# Mutating a nanobody against ferrous iron transport protein A

The starting design is a 120-residue nanobody (VHH) that rests against ferrous iron transport protein A using all three CDR loops and part of its framework.

Target sequence: MSKRIVPLNCLPIGKKGKVVKLISEGIIRRRMLDIGLIPDTVVEAVQKSPSGDPTAYYIRGAVMALRSEEAGKILVEMA

Starting nanobody: EVQLVESGGGLVQAGGSLRLSCAASGFISDNAVLTWYRQAPGKEREWVAAIVSGGITIYADSVKGRFTISRDNSKNTVYLQMNSLKPEDTAVYYCNVWRRGRDGRYRDYWGQGTQVTVSS

Co-folded model of the target and the binder:
Amino acid sequence: MSKRIVPLNCLPIGKKGKVVKLISEGIIRRRMLDIGLIPDTVVEAVQKSPSGDPTAYYIRGAVMALRSEEAGKILVEMA
Amino acid sequence: EVQLVESGGGLVQAGGSLRLSCAASGFISDNAVLTWYRQAPGKEREWVAAIVSGGITIYADSVKGRFTISRDNSKNTVYLQMNSLKPEDTAVYYCNVWRRGRDGRYRDYWGQGTQVTVSS
Repeated sequence: MSKRIVPLNCLPIGKKGKVVKLISEGIIRRRMLDIGLIPDTVVEAVQKSPSGDPTAYYIRGAVMALRSEEAGKILVEMA
Repeated sequence: EVQLVESGGGLVQAGGSLRLSCAASGFISDNAVLTWYRQAPGKEREWVAAIVSGGITIYADSVKGRFTISRDNSKNTVYLQMNSLKPEDTAVYYCNVWRRGRDGRYRDYWGQGTQVTVSS
């Protein structure tokens, strides 16, 4: 099966994806890298907030909330 | 191994439209990331729009609502429909394919660019 590349905000709750590329630029890109969204990092979508945004993700041992517009600039491989 | 040729650029007045094409010489799978970039004189190259697996599209805020990226798999071609053009859209536009090779490594393939000039 070929792997699909999707934005992180399209990763279904309970599914895992491996980070392959960040398309954000500048300070936002640096922030995402600093919290551990680097290539080959496995992330899991944990749950959405009650309002539906942001979504909590499991990233390198920590749970981090990312808004859809931020997560939408992080590309992951799904199995 | 993949060669990309952009076309469709030109001179257009503000408010006008252009459609850019990027023809690929090699096969492009659905799991490649297809991106349009642009570079204005004296500025760094910036991403404009991308299309990923399943036809999901992503746009820079500066072009959202005005530009549309698409692909035609039967023609191995990526398009950028640019509407409501502004002078600040003036740039050389580049097509990029980012995909996984047989060795498992991701690579960028770049076209040579097509000039878009928007006059006021």

Numbering runs sequentially along each chain, without an antibody numbering scheme. All structures and binding effects described here are computed, and none has been tested by experiment.

The nanobody's Val33 (CDR1) and Val52, Ser53, Ile56 and Ile58 (CDR2) cover a largely nonpolar target surface that includes the strand from Ile5 to Pro7 and neighboring Leu75. Framework Trp47 lies against target Ile23, Glu25 and Lys73, while Trp98, Arg100 and Tyr106 of CDR3 reach target Val20, Lys21 and Glu77. Each step makes one nanobody mutation in the current lead, the best design so far, and is compared with it.

## Step 1: V52P

V52P brings a large predicted loss. Val52 packs against target Pro7 and Leu75, whereas the proline variant has no reliable placement. Proline restricts the backbone and lacks an amide hydrogen, which may distort CDR2. Valine stays.

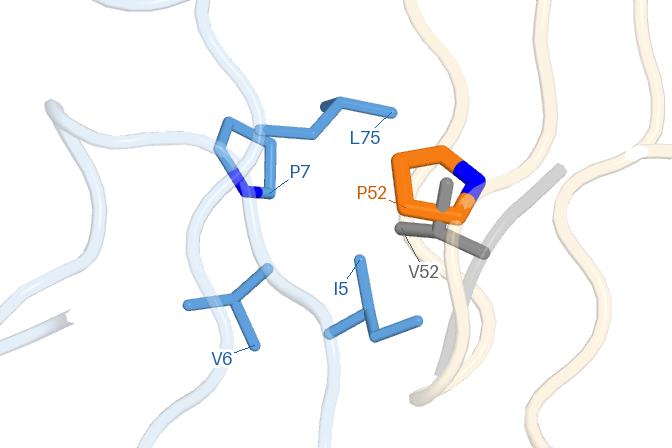
V52P beside target Ile5, Val6, Pro7 and Leu75, with the old side chain gray, the new one orange and target residues blue. The close-ups each come from a single predicted structure, whose polar contacts are dashed; the discussion ignores those that don't recur across predictions.

## Step 2: Y106F

With Y106F, the modelled interaction gets stronger, and the variant becomes the current lead. Phenylalanine keeps tyrosine's packing on target Ile5 and Val20 but gives up its contact with Glu77, hydrogen bond included. The hydroxyl may not repay the cost of shedding its surrounding water.

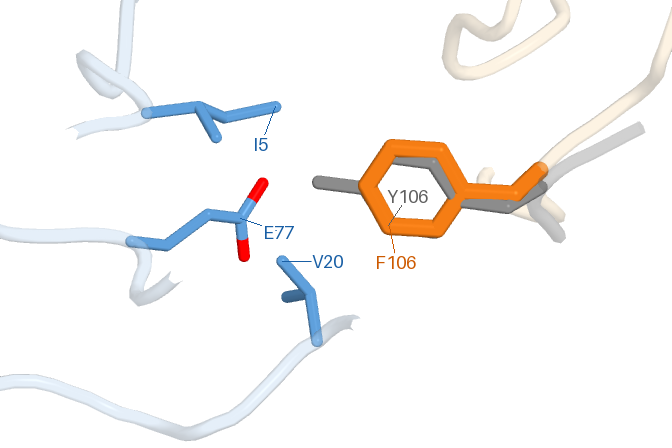
Y106F with target Ile5, Val20 and Glu77.

## Step 3: S53G

S53G comes out behind in the prediction and is dropped. Glycine preserves the backbone hydrogen bond to target Ile5, but loses serine's additional bond to that backbone and its packing on Arg4 and Ile5. The small polar side chain apparently helps secure CDR2.

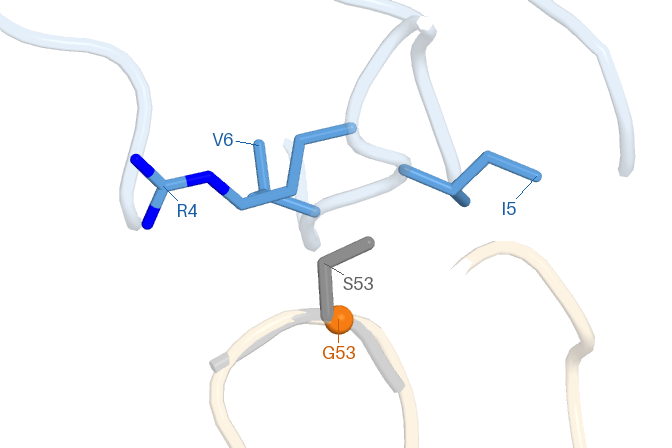
S53G with target Arg4, Ile5 and Val6.

## Step 4: G54S

Predicted affinity decreases with G54S, so glycine remains. Gly54 only grazes target Arg4, while serine hydrogen-bonds to the backbone of Ile5. The nanobody's Asn31, Trp47 and Trp98 also gain hydrogen bonds. However, Ser53 loses its backbone bond to Ile5 and its contact with Arg4, and Val52 leaves Pro7. These losses seem to outweigh the new bonds.

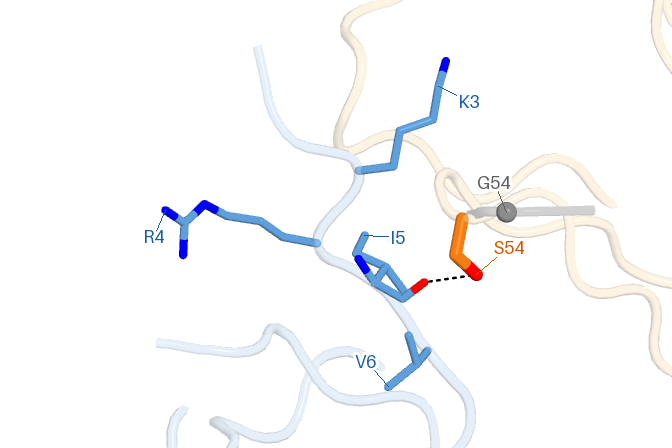
G54S with target Lys3, Arg4, Ile5 and Val6.

## Step 5: I56T

I56T is computed to be strongly unfavorable and is discarded. Ile56 covers target Val6, Pro7 and Cys10; with threonine, the model cannot settle on a binding position. A shorter, more polar side chain probably fits this nonpolar patch poorly.

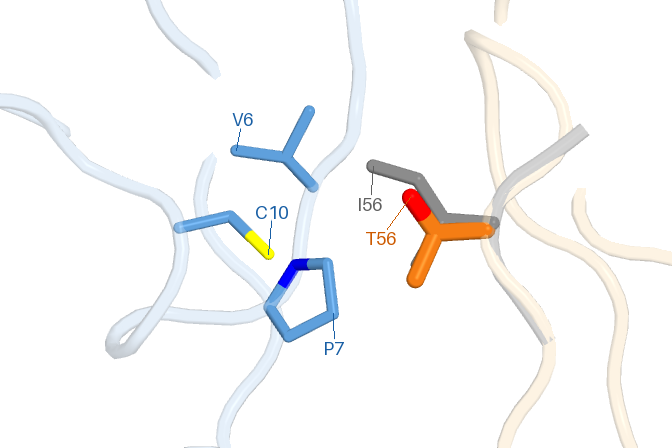
I56T overlaid on the earlier pose, with target Val6, Pro7 and Cys10.

## Step 6: R100Y

The modelled interaction gets much weaker with R100Y. Arg100 forms a salt bridge with target Glu77, which neutral tyrosine cannot reproduce, and the variant's pose is uncertain. The charge pair likely helps anchor CDR3, and arginine is retained.

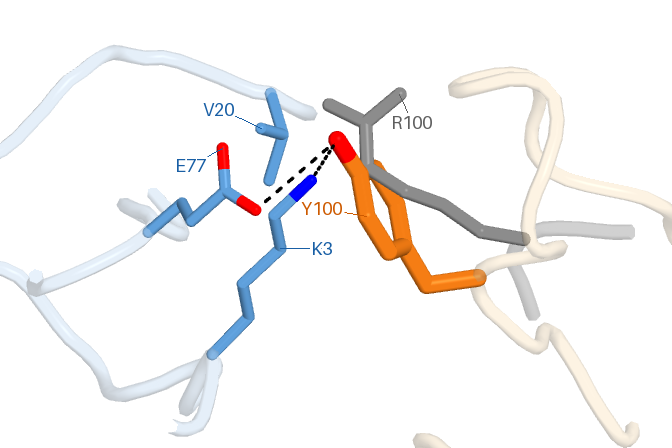
R100Y with target Lys3, Val20 and Glu77.

## Step 7: I58Y

I58Y falls far behind the current lead in the prediction and is set aside. Ile58 rests on target Pro7 and Ile23, but no dependable complex emerges with tyrosine. Its long, rigid side chain may be too bulky here.

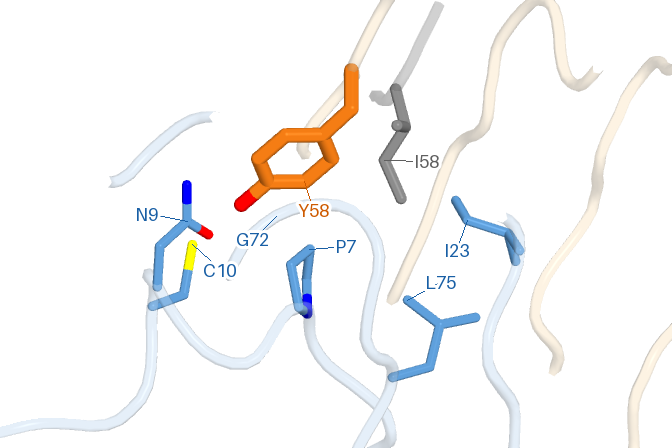
I58Y with nearby target residues, including Pro7, Ile23 and Leu75.

## Step 8: N31Y

N31Y lowers predicted affinity sharply and is not kept. Asn31 in CDR1 hydrogen-bonds to target Ser2, whereas the tyrosine variant cannot be placed confidently. A large ring probably cannot mimic the compact amide beside the target's N-terminus.

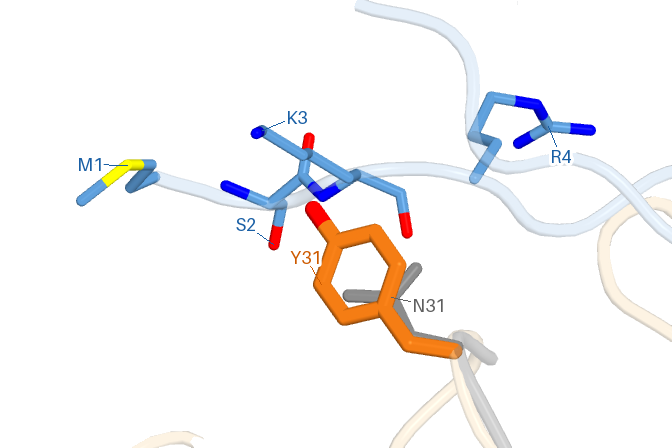
N31Y overlaid on the earlier pose, with target Met1, Ser2, Lys3 and Arg4.

## Step 9: W98Q

A large predicted loss follows W98Q, so tryptophan stays. Its packing on target Val20 and Lys21 gives way to a glutamine hydrogen bond with Lys21. Nanobody Tyr37 also bonds to Lys21 and Phe106 touches Glu77, but Val52 loses contact with Pro7 and Ile56 with Cys10. Polar bonds appear to be a poor substitute for the broad ring.

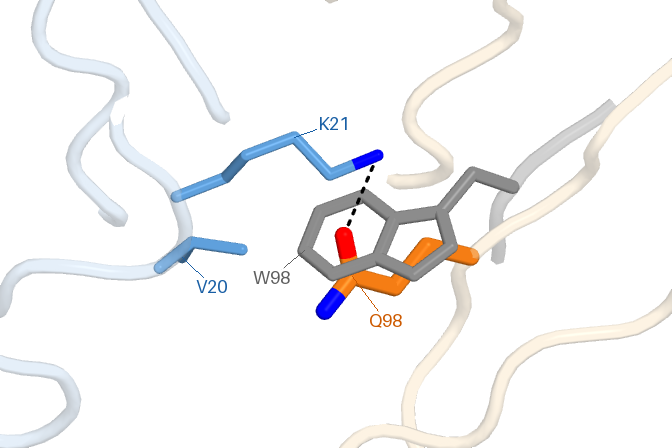
W98Q with target Val20 and Lys21.

## Step 10: S53N

S53N makes the modelled interaction far weaker and is rejected. Serine's fit against target Arg4 and Ile5 is replaced by an unresolved binding mode. Taken with S53G, this suggests that the site needs a hydrogen-bonding side chain but has little spare room.

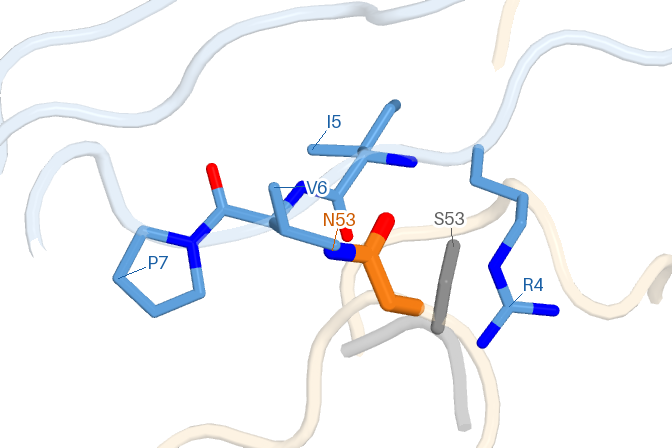
S53N overlaid on the earlier pose, with target Arg4, Ile5, Val6 and Pro7.

## Step 11: D30Y

For D30Y, the computed effect is highly unfavorable, and the current lead stands. Asp30 in CDR1 only brushes target Arg4, yet the tyrosine variant lacks a trustworthy pose. So light a contact does not explain the result, though loop shape or attraction to nearby positive charges could matter.

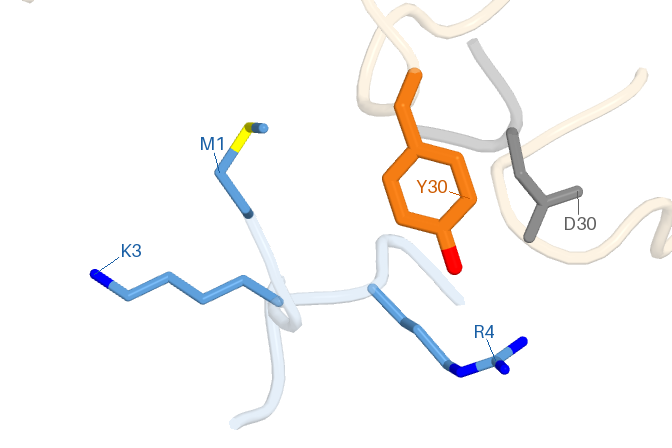
D30Y with target Met1, Lys3 and Arg4.

## Step 12: N31I

Predicted affinity drops steeply with N31I, leaving asparagine in place. Isoleucine's side chain cannot make the hydrogen bond to target Ser2, and the docking becomes uncertain. Both replacements at this position point to a preference for a small polar group.

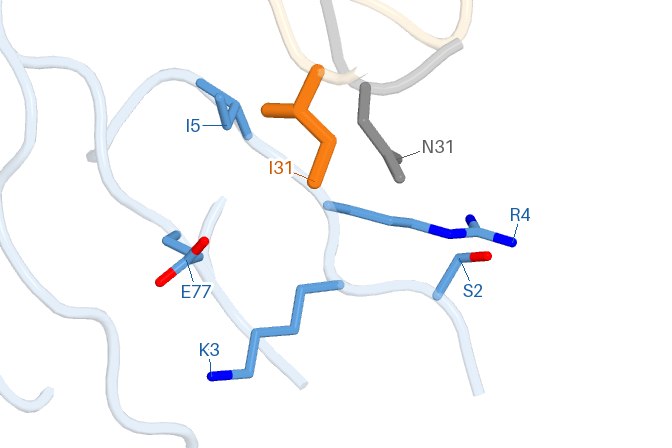
N31I with target Ser2, Lys3, Arg4, Ile5 and Glu77.

## Step 13: I56L

I56L comes out far behind in the prediction and is not adopted. Leucine matches isoleucine in size and nonpolar character, yet yields no reliable fit to target Val6, Pro7 and Cys10. The position of the side chain's branch seems to matter.

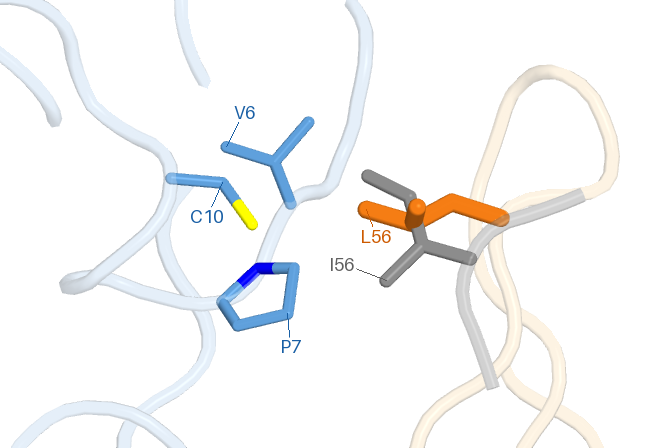
I56L with target Val6, Pro7 and Cys10.

## Step 14: V52W

With V52W, the predicted loss is large, and valine again stays. In the current lead it nestles against target Ile5, Pro7 and Leu75. Tryptophan probably overfills this space, and the model finds no convincing arrangement.

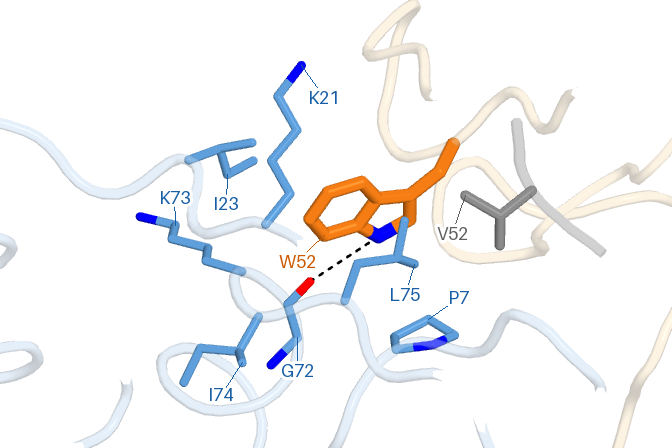
V52W with surrounding target residues, including Pro7, Ile23 and Leu75.

## Step 15: I56M

I56M greatly weakens the modelled interaction and is discarded. Flexible, unbranched methionine gives no settled pose in place of isoleucine's packing on target Val6, Pro7 and Cys10. The three replacements together suggest that this patch needs both isoleucine's shape and its nonpolar surface.

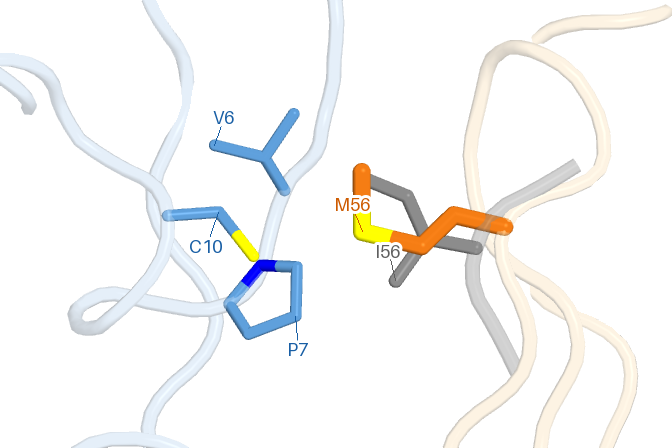
I56M with target Val6, Pro7 and Cys10.

## Step 16: V33K

V33K is computed to be very unfavorable, so Val33 remains. It packs on target Ile5 and Leu75, whereas the lysine variant's placement is doubtful. Burying a long, charged side chain against these hydrocarbon groups would probably be costly.

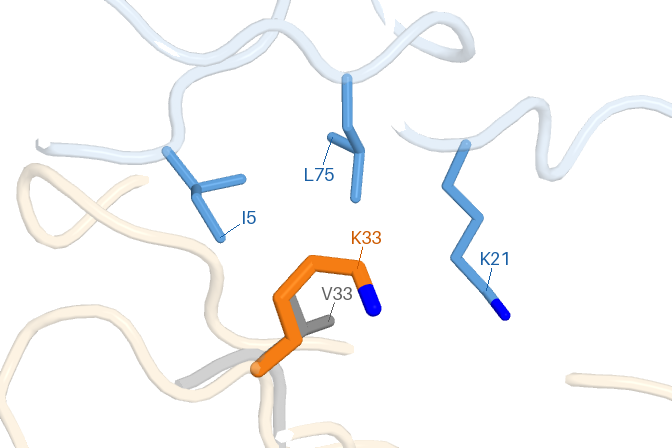
V33K overlaid on the earlier pose, with target Ile5, Lys21 and Leu75.

## Step 17: R99Q

R99Q gives a predicted gain and becomes the current lead. Neither arginine nor glutamine at this CDR3 position touches the target consistently. Elsewhere, nanobody Asn31 gains packing on target Lys3 and Arg4, while Val52 loses its contact with Pro7. The benefit is presumably indirect, perhaps through loop shape or reduced positive charge, but the contacts do not establish a cause.

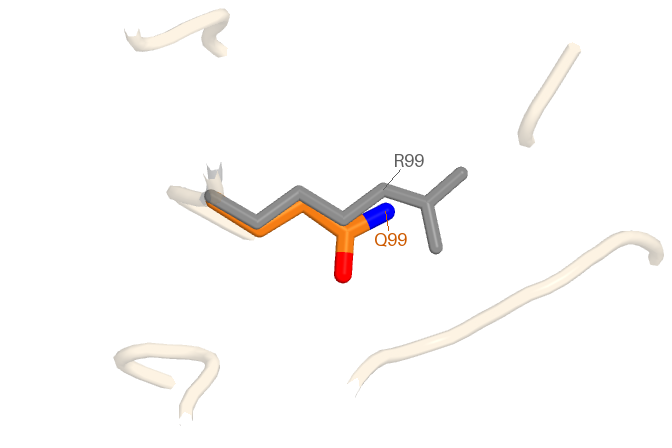
R99Q, with no target residue close enough to be drawn.

## Step 18: F106I

Predicted affinity decreases greatly with F106I, and phenylalanine is retained. Phe106 packs on target Ile5 and Val20, while isoleucine makes no persistent contact. Since tyrosine also reaches both residues, an aromatic ring seems necessary to span the gap.

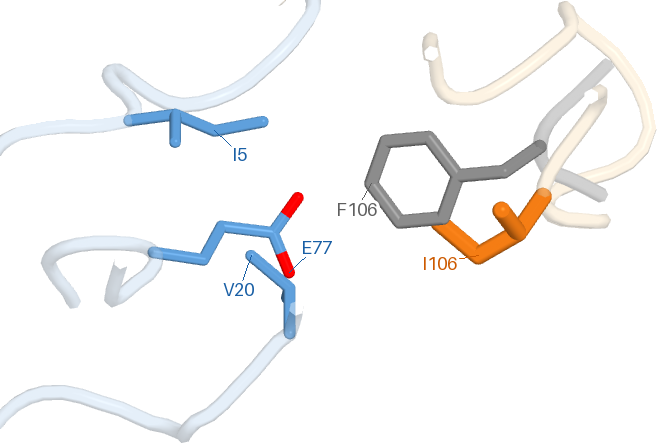
F106I with target Ile5, Val20 and Glu77.

## The resulting design

The best design carries Y106F and R99Q. It comes out far ahead of the starting nanobody in the prediction, with a confidently modelled interface.

Final nanobody: EVQLVESGGGLVQAGGSLRLSCAASGFISDNAVLTWYRQAPGKEREWVAAIVSGGITIYADSVKGRFTISRDNSKNTVYLQMNSLKPEDTAVYYCNVWQRGRDGRFRDYWGQGTQVTVSS

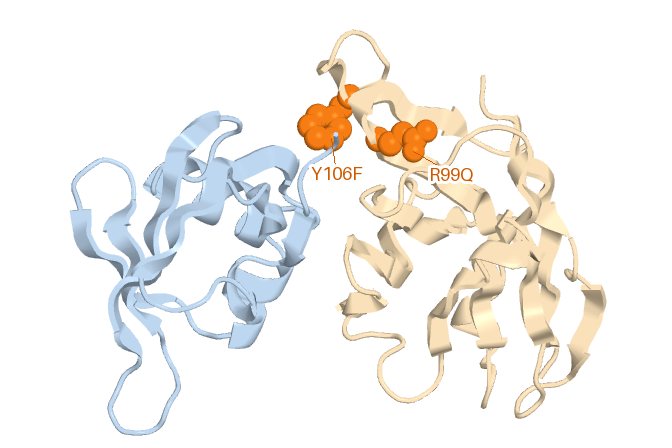
The whole final complex, with the target pale blue, the nanobody pale orange and the side chains that differ from the start as orange spheres.

## What this target wants from a binder

The predictions favor compact, branched nonpolar side chains over the target's Ile5, Val6, Pro7, Cys10, Ile23 and Leu75. The nanobody supplies Val33, Val52, Ile56 and Ile58, and at position 56 even close chemical relatives fare poorly. Around target Val20, the predictions favor aromatic rings: tryptophan at 98, and phenylalanine over tyrosine at 106. Trp47 also packs on target Ile23 and Lys73, although no step tests it.

The favored polar contacts are specific: Asn31 with target Ser2, Ser53 with the backbone of Ile5, and Arg100 with Glu77. Glycine is preferred to serine at 54, and glutamine to arginine at 99, outside the direct interface. The models argue against added bulk at 30, 31, 52, 53 and 58, proline at 52, lysine at 33, and trading established packing for extra hydrogen bonds.